# Fitting a minibinder to glutathione transferase lambda 2

This site on glutathione transferase lambda 2, from flowering plants (Mesangiospermae), poses a mixed chemical problem. Its helices present aliphatic and aromatic side chains alongside charges of both signs, so a binder has to cover greasy surface without stranding polar groups away from water.

Target sequence: MQDPDKRQFAEELLSYTDSFNKGVITSFKADGMNDAGAAFDYIEMALSKFDDGPFFLGQFSLVDIAYAPFIERFQPFLLDVKKYDIKAGRPKLATWIEEMNKNEAYKQTSLDPEEYIATYKKRFLAQL

Starting minibinder, 92 residues: DDDDDDDERRAAMHELIDEVDEALDDGDLEEAATGALILLLIAQGGGPSDATKSEVKRSKKVVKALLDQDPDPDDLRETIESALAKARERAR

All structures and binding effects here came from computation rather than measurement.

In the starting model, helices 2, 3 and 4 of the binder faced the target. Binder L37, L66, L76 and T79 gathered around target L62, while binder R58 and R90 formed salt bridges with target E72 and D18, respectively. Each candidate was made from the best design so far, the current lead, and compared with it. Swaps always refer to the binder.

## Helix 2 and its neighbours

Under L40K/G47N/I80M, interaction with the target was predicted to be strongly disfavoured. Binder L40, on helix 2, had grazed target L14, T17, A66 and F70, while loop residue G47 and helix 4 residue I80 made only marginal contact. Burying a lysine in that mostly nonpolar spot could be costly, but the candidate could not be placed reliably, so this remained a guess.

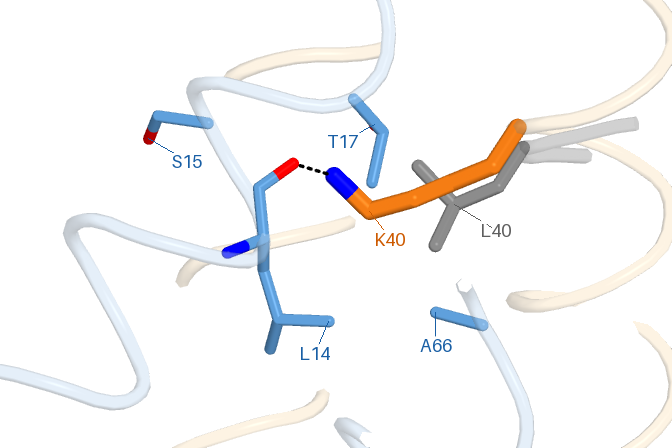
L40K near target L14, S15, T17 and A66, with the old side chain gray, the new one orange and target residues blue. These views use one predicted model apiece and draw its polar contacts as dashes; the description keeps to bonds found in a majority of the models.

Incorporating A33M/A43N/K61L sharply reduced predicted affinity. Binder A33 and A43, on helix 2, had lightly touched target L62 and D18, and binder K61, on helix 3, had brushed target A105 and T109. The alanine sites may have lacked room for larger groups, though no dependable model emerged to show it.

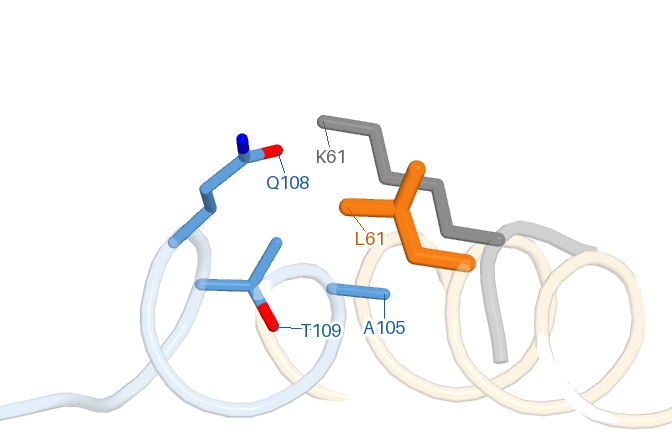
K61L beside target A105, Q108 and T109.

The modelled effect of L37Y/R90V on binding was very detrimental. Binder L37 had nestled against target L62, I65 and A66, whereas tyrosine kept only I65 and reached P69 instead. On helix 4, valine gave up the salt bridge to target D18. A poorer hydrophobic fit, the lost charge pair or both could have been responsible.

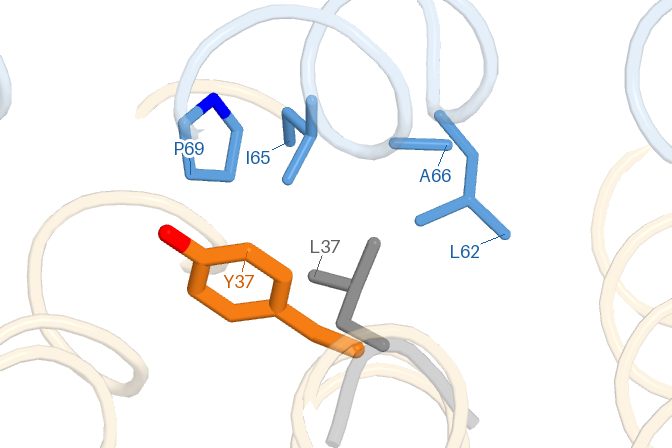
L37Y among target L62, I65, A66 and P69.

## The charged face of helix 3

L37F/R58S was predicted to weaken binding greatly. Besides pairing with target E72, binder R58 had hydrogen-bonded to target Y106, T109 and S110, a network that serine is probably too short to span. However, position 37 again received an aromatic ring, and the binding geometry was too uncertain to separate the two.

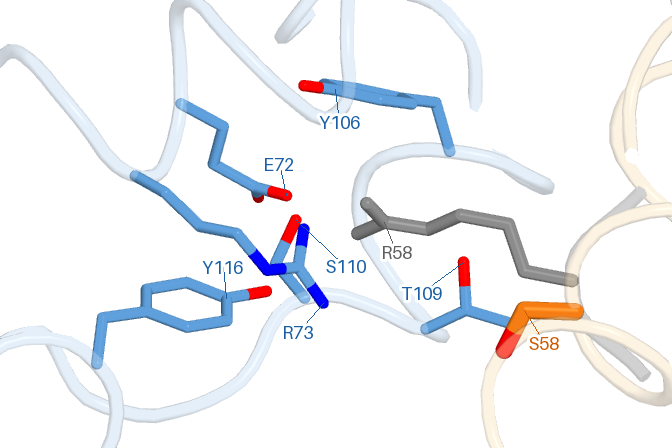
R58S overlaid on the earlier pose, with target E72, R73, Y106, T109 and S110.

With E55H/R58A/E78N, the computed interaction was heavily disfavoured. Each swap removed a salt bridge partner: binder E55 and R58 had paired with target R73 and E72, and binder E78, on helix 4, with target R7. Losing them together was a plausible cause, although no trustworthy pose was found.

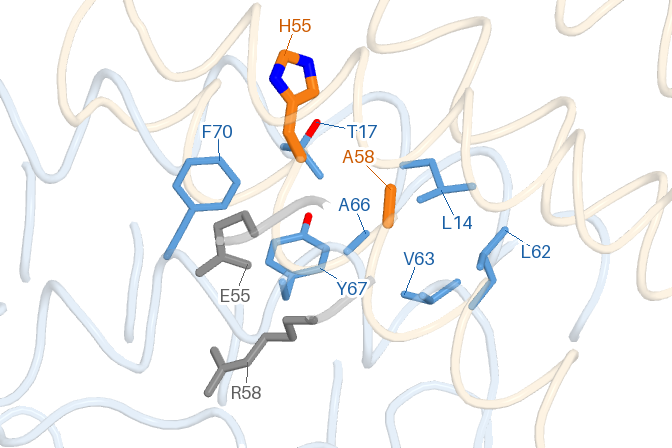
R58A and E55H overlaid on the earlier pose, with target L14, T17, L62, A66 and F70.

## Along helix 4

Introducing T79L/K86D boosted predicted affinity, and this candidate became the current lead. Binder T79 had rested on target L14 and L62; leucine lay against M1, L57 and L62, plausibly a better match for that greasy patch. Binder D86 stayed against target S15 but lost the lysine's hydrogen bond to that backbone and its contact with target D18. Neither swap was tested alone.

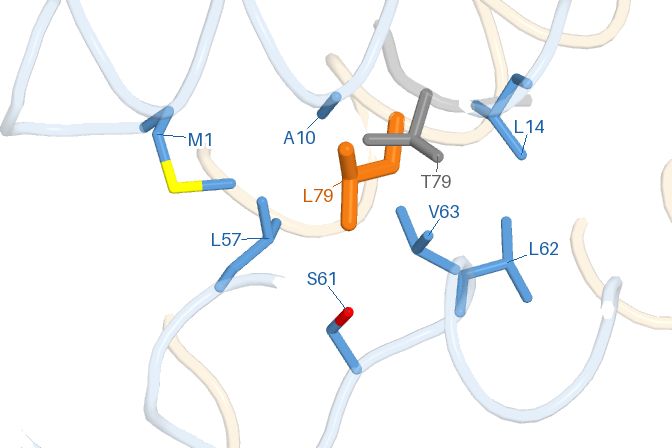
T79L with target M1, A10, L14, L57 and L62.

The predicted effect of E55Q/D86N was detrimental. On helix 3, glutamine turned the salt bridge with target R73 into a neutral hydrogen bond, while binder N86 only skimmed target S15 and T17. Both amides kept roughly the shape of the acids they replaced, which suggested that charge mattered, perhaps opposite target R73.

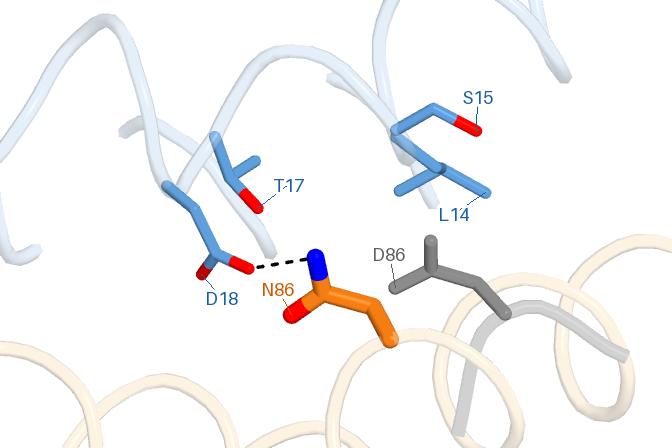
D86N near target L14, S15, T17 and D18.

E78P/D86A left modelled binding about as it was, and was not kept. Proline surrendered the salt bridge to target R7 and a hydrogen bond to the backbone of target M1, and alanine hardly reached target L14 and S15. Neither binder acid therefore seemed essential.

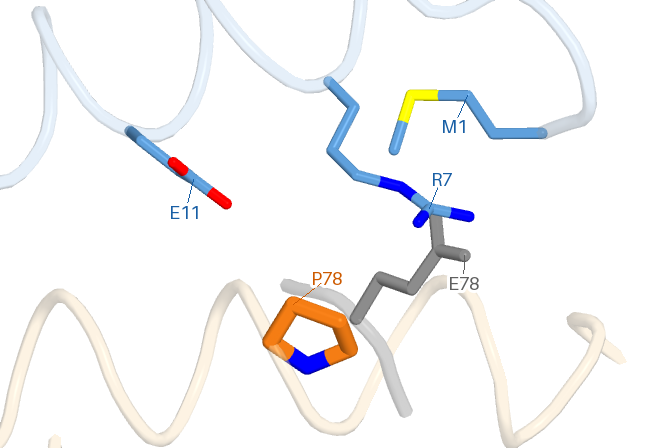
E78P with target M1, R7 and E11.

## The loops and helices 3 and 4

Under R58A/D72L/S82D, the interaction was expected to be much less favourable. Alanine removed the arginine's network around target E72, and S82D put an acid where the binder had touched target E11, inviting repulsion. Binder D72, in a loop, had had no stable partner. With no reliable placement, these explanations stayed tentative.

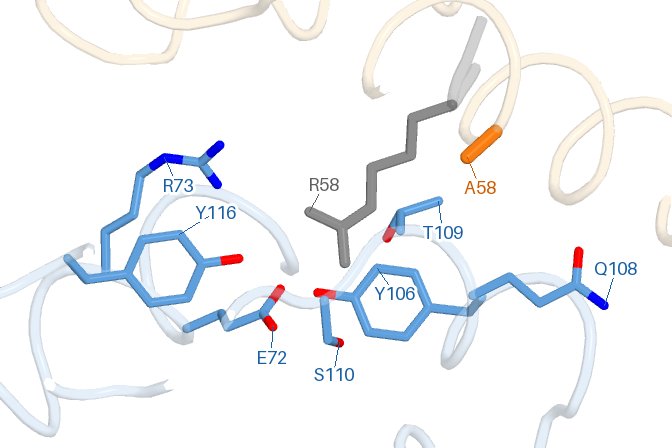
R58A with target E72, R73, Y106, T109 and S110.

Incorporating P48Y/A83G cut predicted affinity severely. Binder P48, in the loop after helix 2, had only brushed target Y120 and R123, as binder A83 on helix 4 had target L14. Such faint contacts did not explain the drop, and the new pose was unresolved. Removing a proline and adding a glycine both loosen a backbone, which may have contributed.

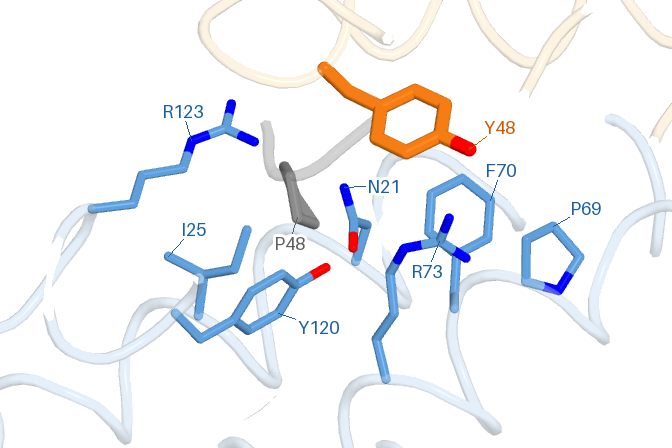
P48Y overlaid on the earlier pose, with target I25, F70, R73, Y120 and R123.

The computed effect of V62R/A83I was favourable, and both swaps were carried forward. On helix 3, binder R62 kept valine's contacts with target I65 and Y106, left A105, and added a salt bridge to E72 and a hydrogen bond to T109. Arginine can suit such a boundary, laying its hydrocarbon stem on nonpolar surface while its tip finds an acid. Binder R58 relinquished target E72 and Y106 and met L111, so the salt bridge really changed hands. Binder I83 also settled against target L14, and may have shared the credit.

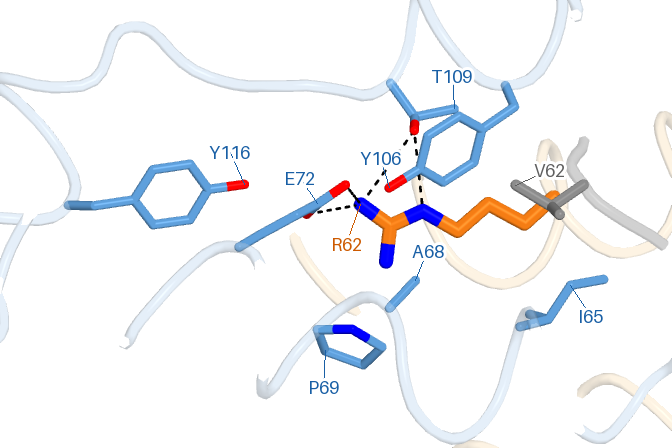
V62R among target I65, P69, E72, Y106 and T109.

R62Q/L76F/R90M weakened predicted binding by a wide margin. Binder Q62 hydrogen-bonded to target E72 and R73 but offered no charge, and binder M90 lost the salt bridge to target D18. Binder F76 still touched target L62, as leucine had, while the whole binder shifted. The missing charge pairs were a reasonable explanation, though the added bulk could not be excluded.

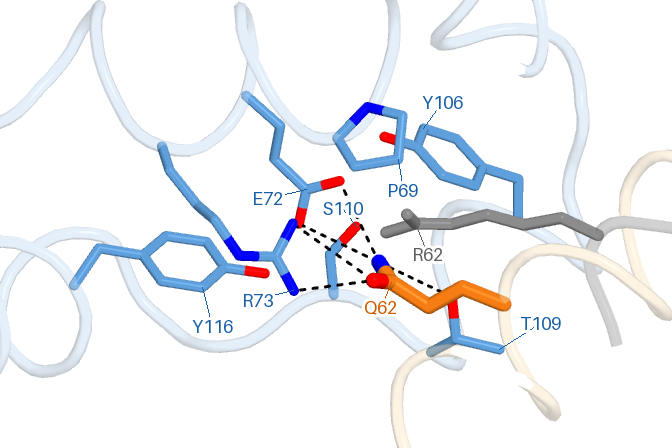
R62Q with target E72, R73, Y106 and T109.

Under A65P/L79Q, the modelled interaction was essentially unaffected, and the current lead stayed. Binder P65, on helix 3, retained alanine's contact with target A105. Binder Q79 still lay against target L14 and L62, trading M1 for A10, while binder D75 gained a salt bridge to target R7. Position 79 apparently did not strictly require a hydrophobic side chain.

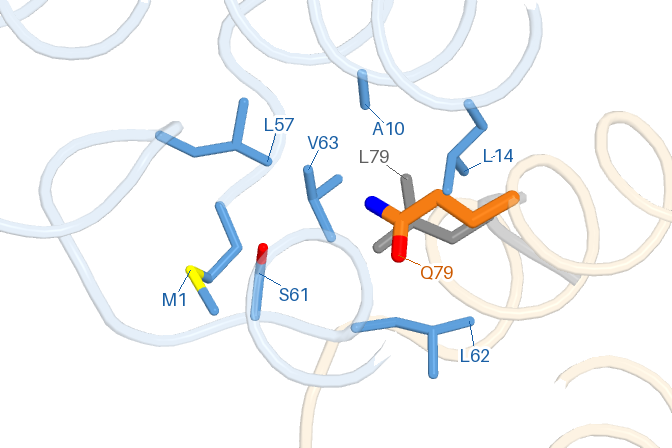
L79Q near target M1, A10, L14 and L62.

## The end of helix 2 and the interface rim

Adding G46P/D70V/S82V raised predicted affinity and gave a new current lead, with a shifted pose. Binder loop residues G46 and D70 had lacked lasting contacts. P46 now sat among target I25, F28, F74, Y120 and F124, with a backbone hydrogen bond to R123. Proline's ring fits well against aromatic faces and also restrains a loop. Binder V70 met target F60 and S61, and binder V82, on helix 4, firmed up serine's slight contact with target E11 and L14. Any of the three could have helped.

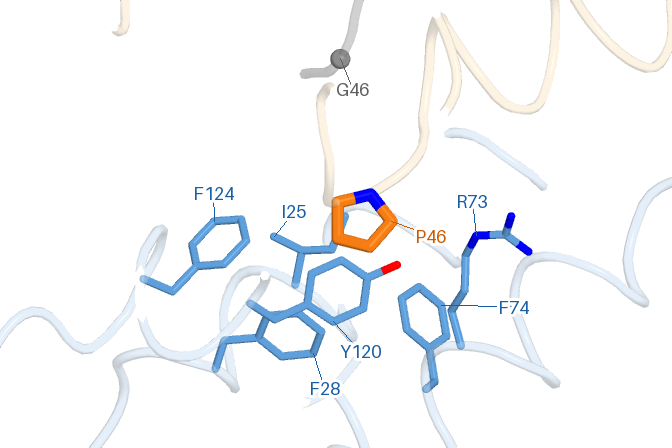
G46P, with the old binder overlaid on the new pose, among target I25, F28, F74, Y120 and F124.

The effect of Q44F/P73L/A85R on predicted binding was unfavourable. Binder Q44, on helix 2, had hydrogen-bonded to target T17, N21 and the backbone of D18. Phenylalanine could make none of those bonds and extended to target K22 and I25, while binder P46 lost target I25, F28 and F74. Binder positions 73 and 85 had no steady contact before or after, making Q44F the likeliest cause, though an unproven one.

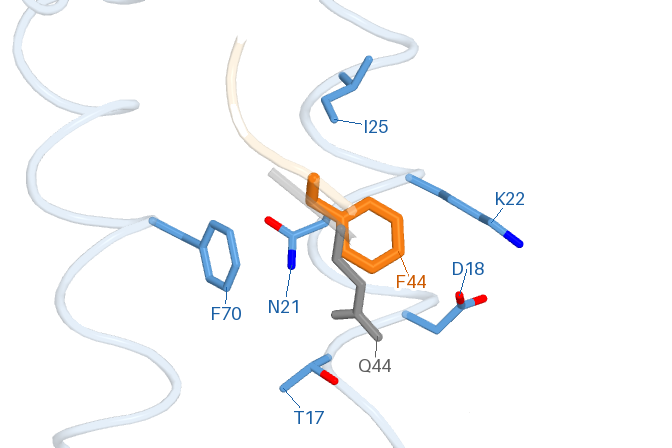
Q44F with target T17, D18, N21, K22, I25 and F70.

D3E/D5E left computed binding roughly unchanged and was not adopted. Neither helix 1 aspartate had engaged the target. The longer binder E5 reached target R123, but a peripheral salt bridge may gain little over leaving both charges in water.

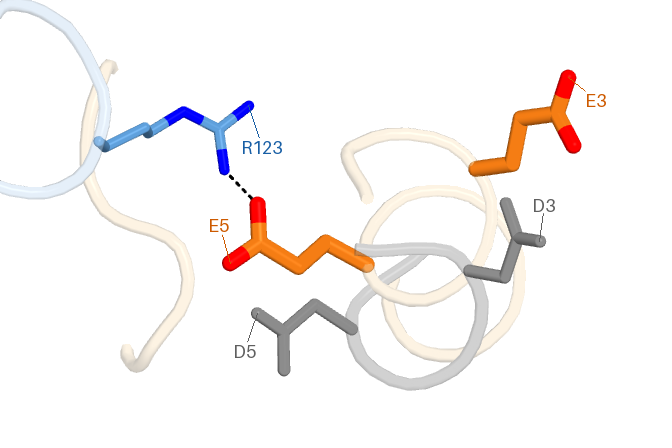
D5E and D3E with target R123.

With L41E/G45A/G47V, the predicted interaction was about equally favoured, so the current lead stood. Binder L41, on helix 2, had leaned on target P69, F70 and R73; glutamate kept P69 and formed a salt bridge with R73. In the loop, where the glycines had made only glancing contact, binder A45 met target F70 and R73, and binder V47 met target T119. Binder Q44 and P46 lost some packing, perhaps cancelling those gains.

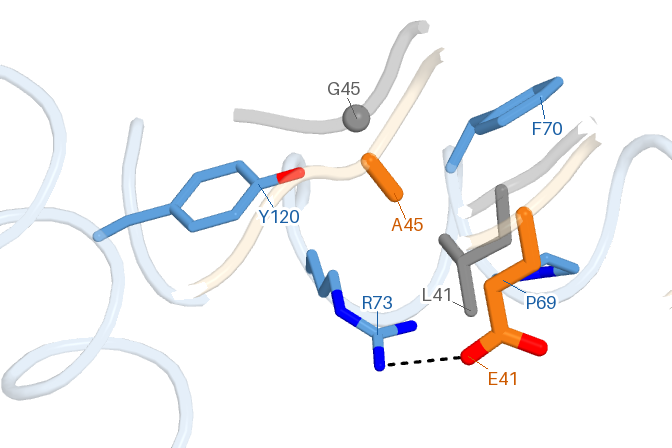
L41E and G45A beside target P69, F70, R73 and Y120.

## The whole interface

The best design carried G46P/V62R/D70V/T79L/S82V/A83I/K86D. It was predicted to bind far better than the start, with a confidently modelled interface.

Final sequence: DDDDDDDERRAAMHELIDEVDEALDDGDLEEAATGALILLLIAQGPGPSDATKSEVKRSKKRVKALLDQVPDPDDLRELIEVILADARERAR

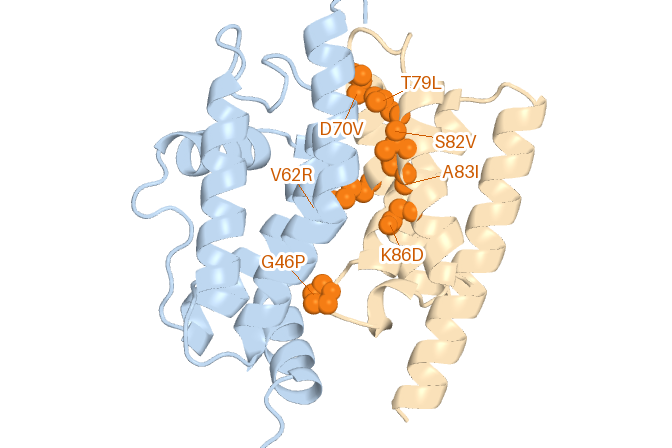
The final complex, with the target pale blue, the binder pale orange and side chains that differ from the start as orange spheres.

The predictions favoured an aliphatic centre, with binder L37, L40, L66 and L76 covering the surface around target L62, I65 and A66. They also favoured designs that extended it, with binder P46 in the target's aromatic cluster, V70 on target F60, and L79 and V82 on target L14. Around this, the preferred polar groups were a glutamine at binder position 44 for target T17 and N21, an arginine reaching target E72 from position 58 or 62, and another at 90 facing target D18.

Candidates fared worse in the models when they lost those polar partners, put aromatics at binder position 37 or placed lysine at 40. Binder positions 41, 78 and 79 appeared more forgiving, and extra salt bridges did not reliably help. Since every swap came with others, these preferences were best supported where they recurred: leucine rather than an aromatic at 37, and arginines opposite target E72 and D18.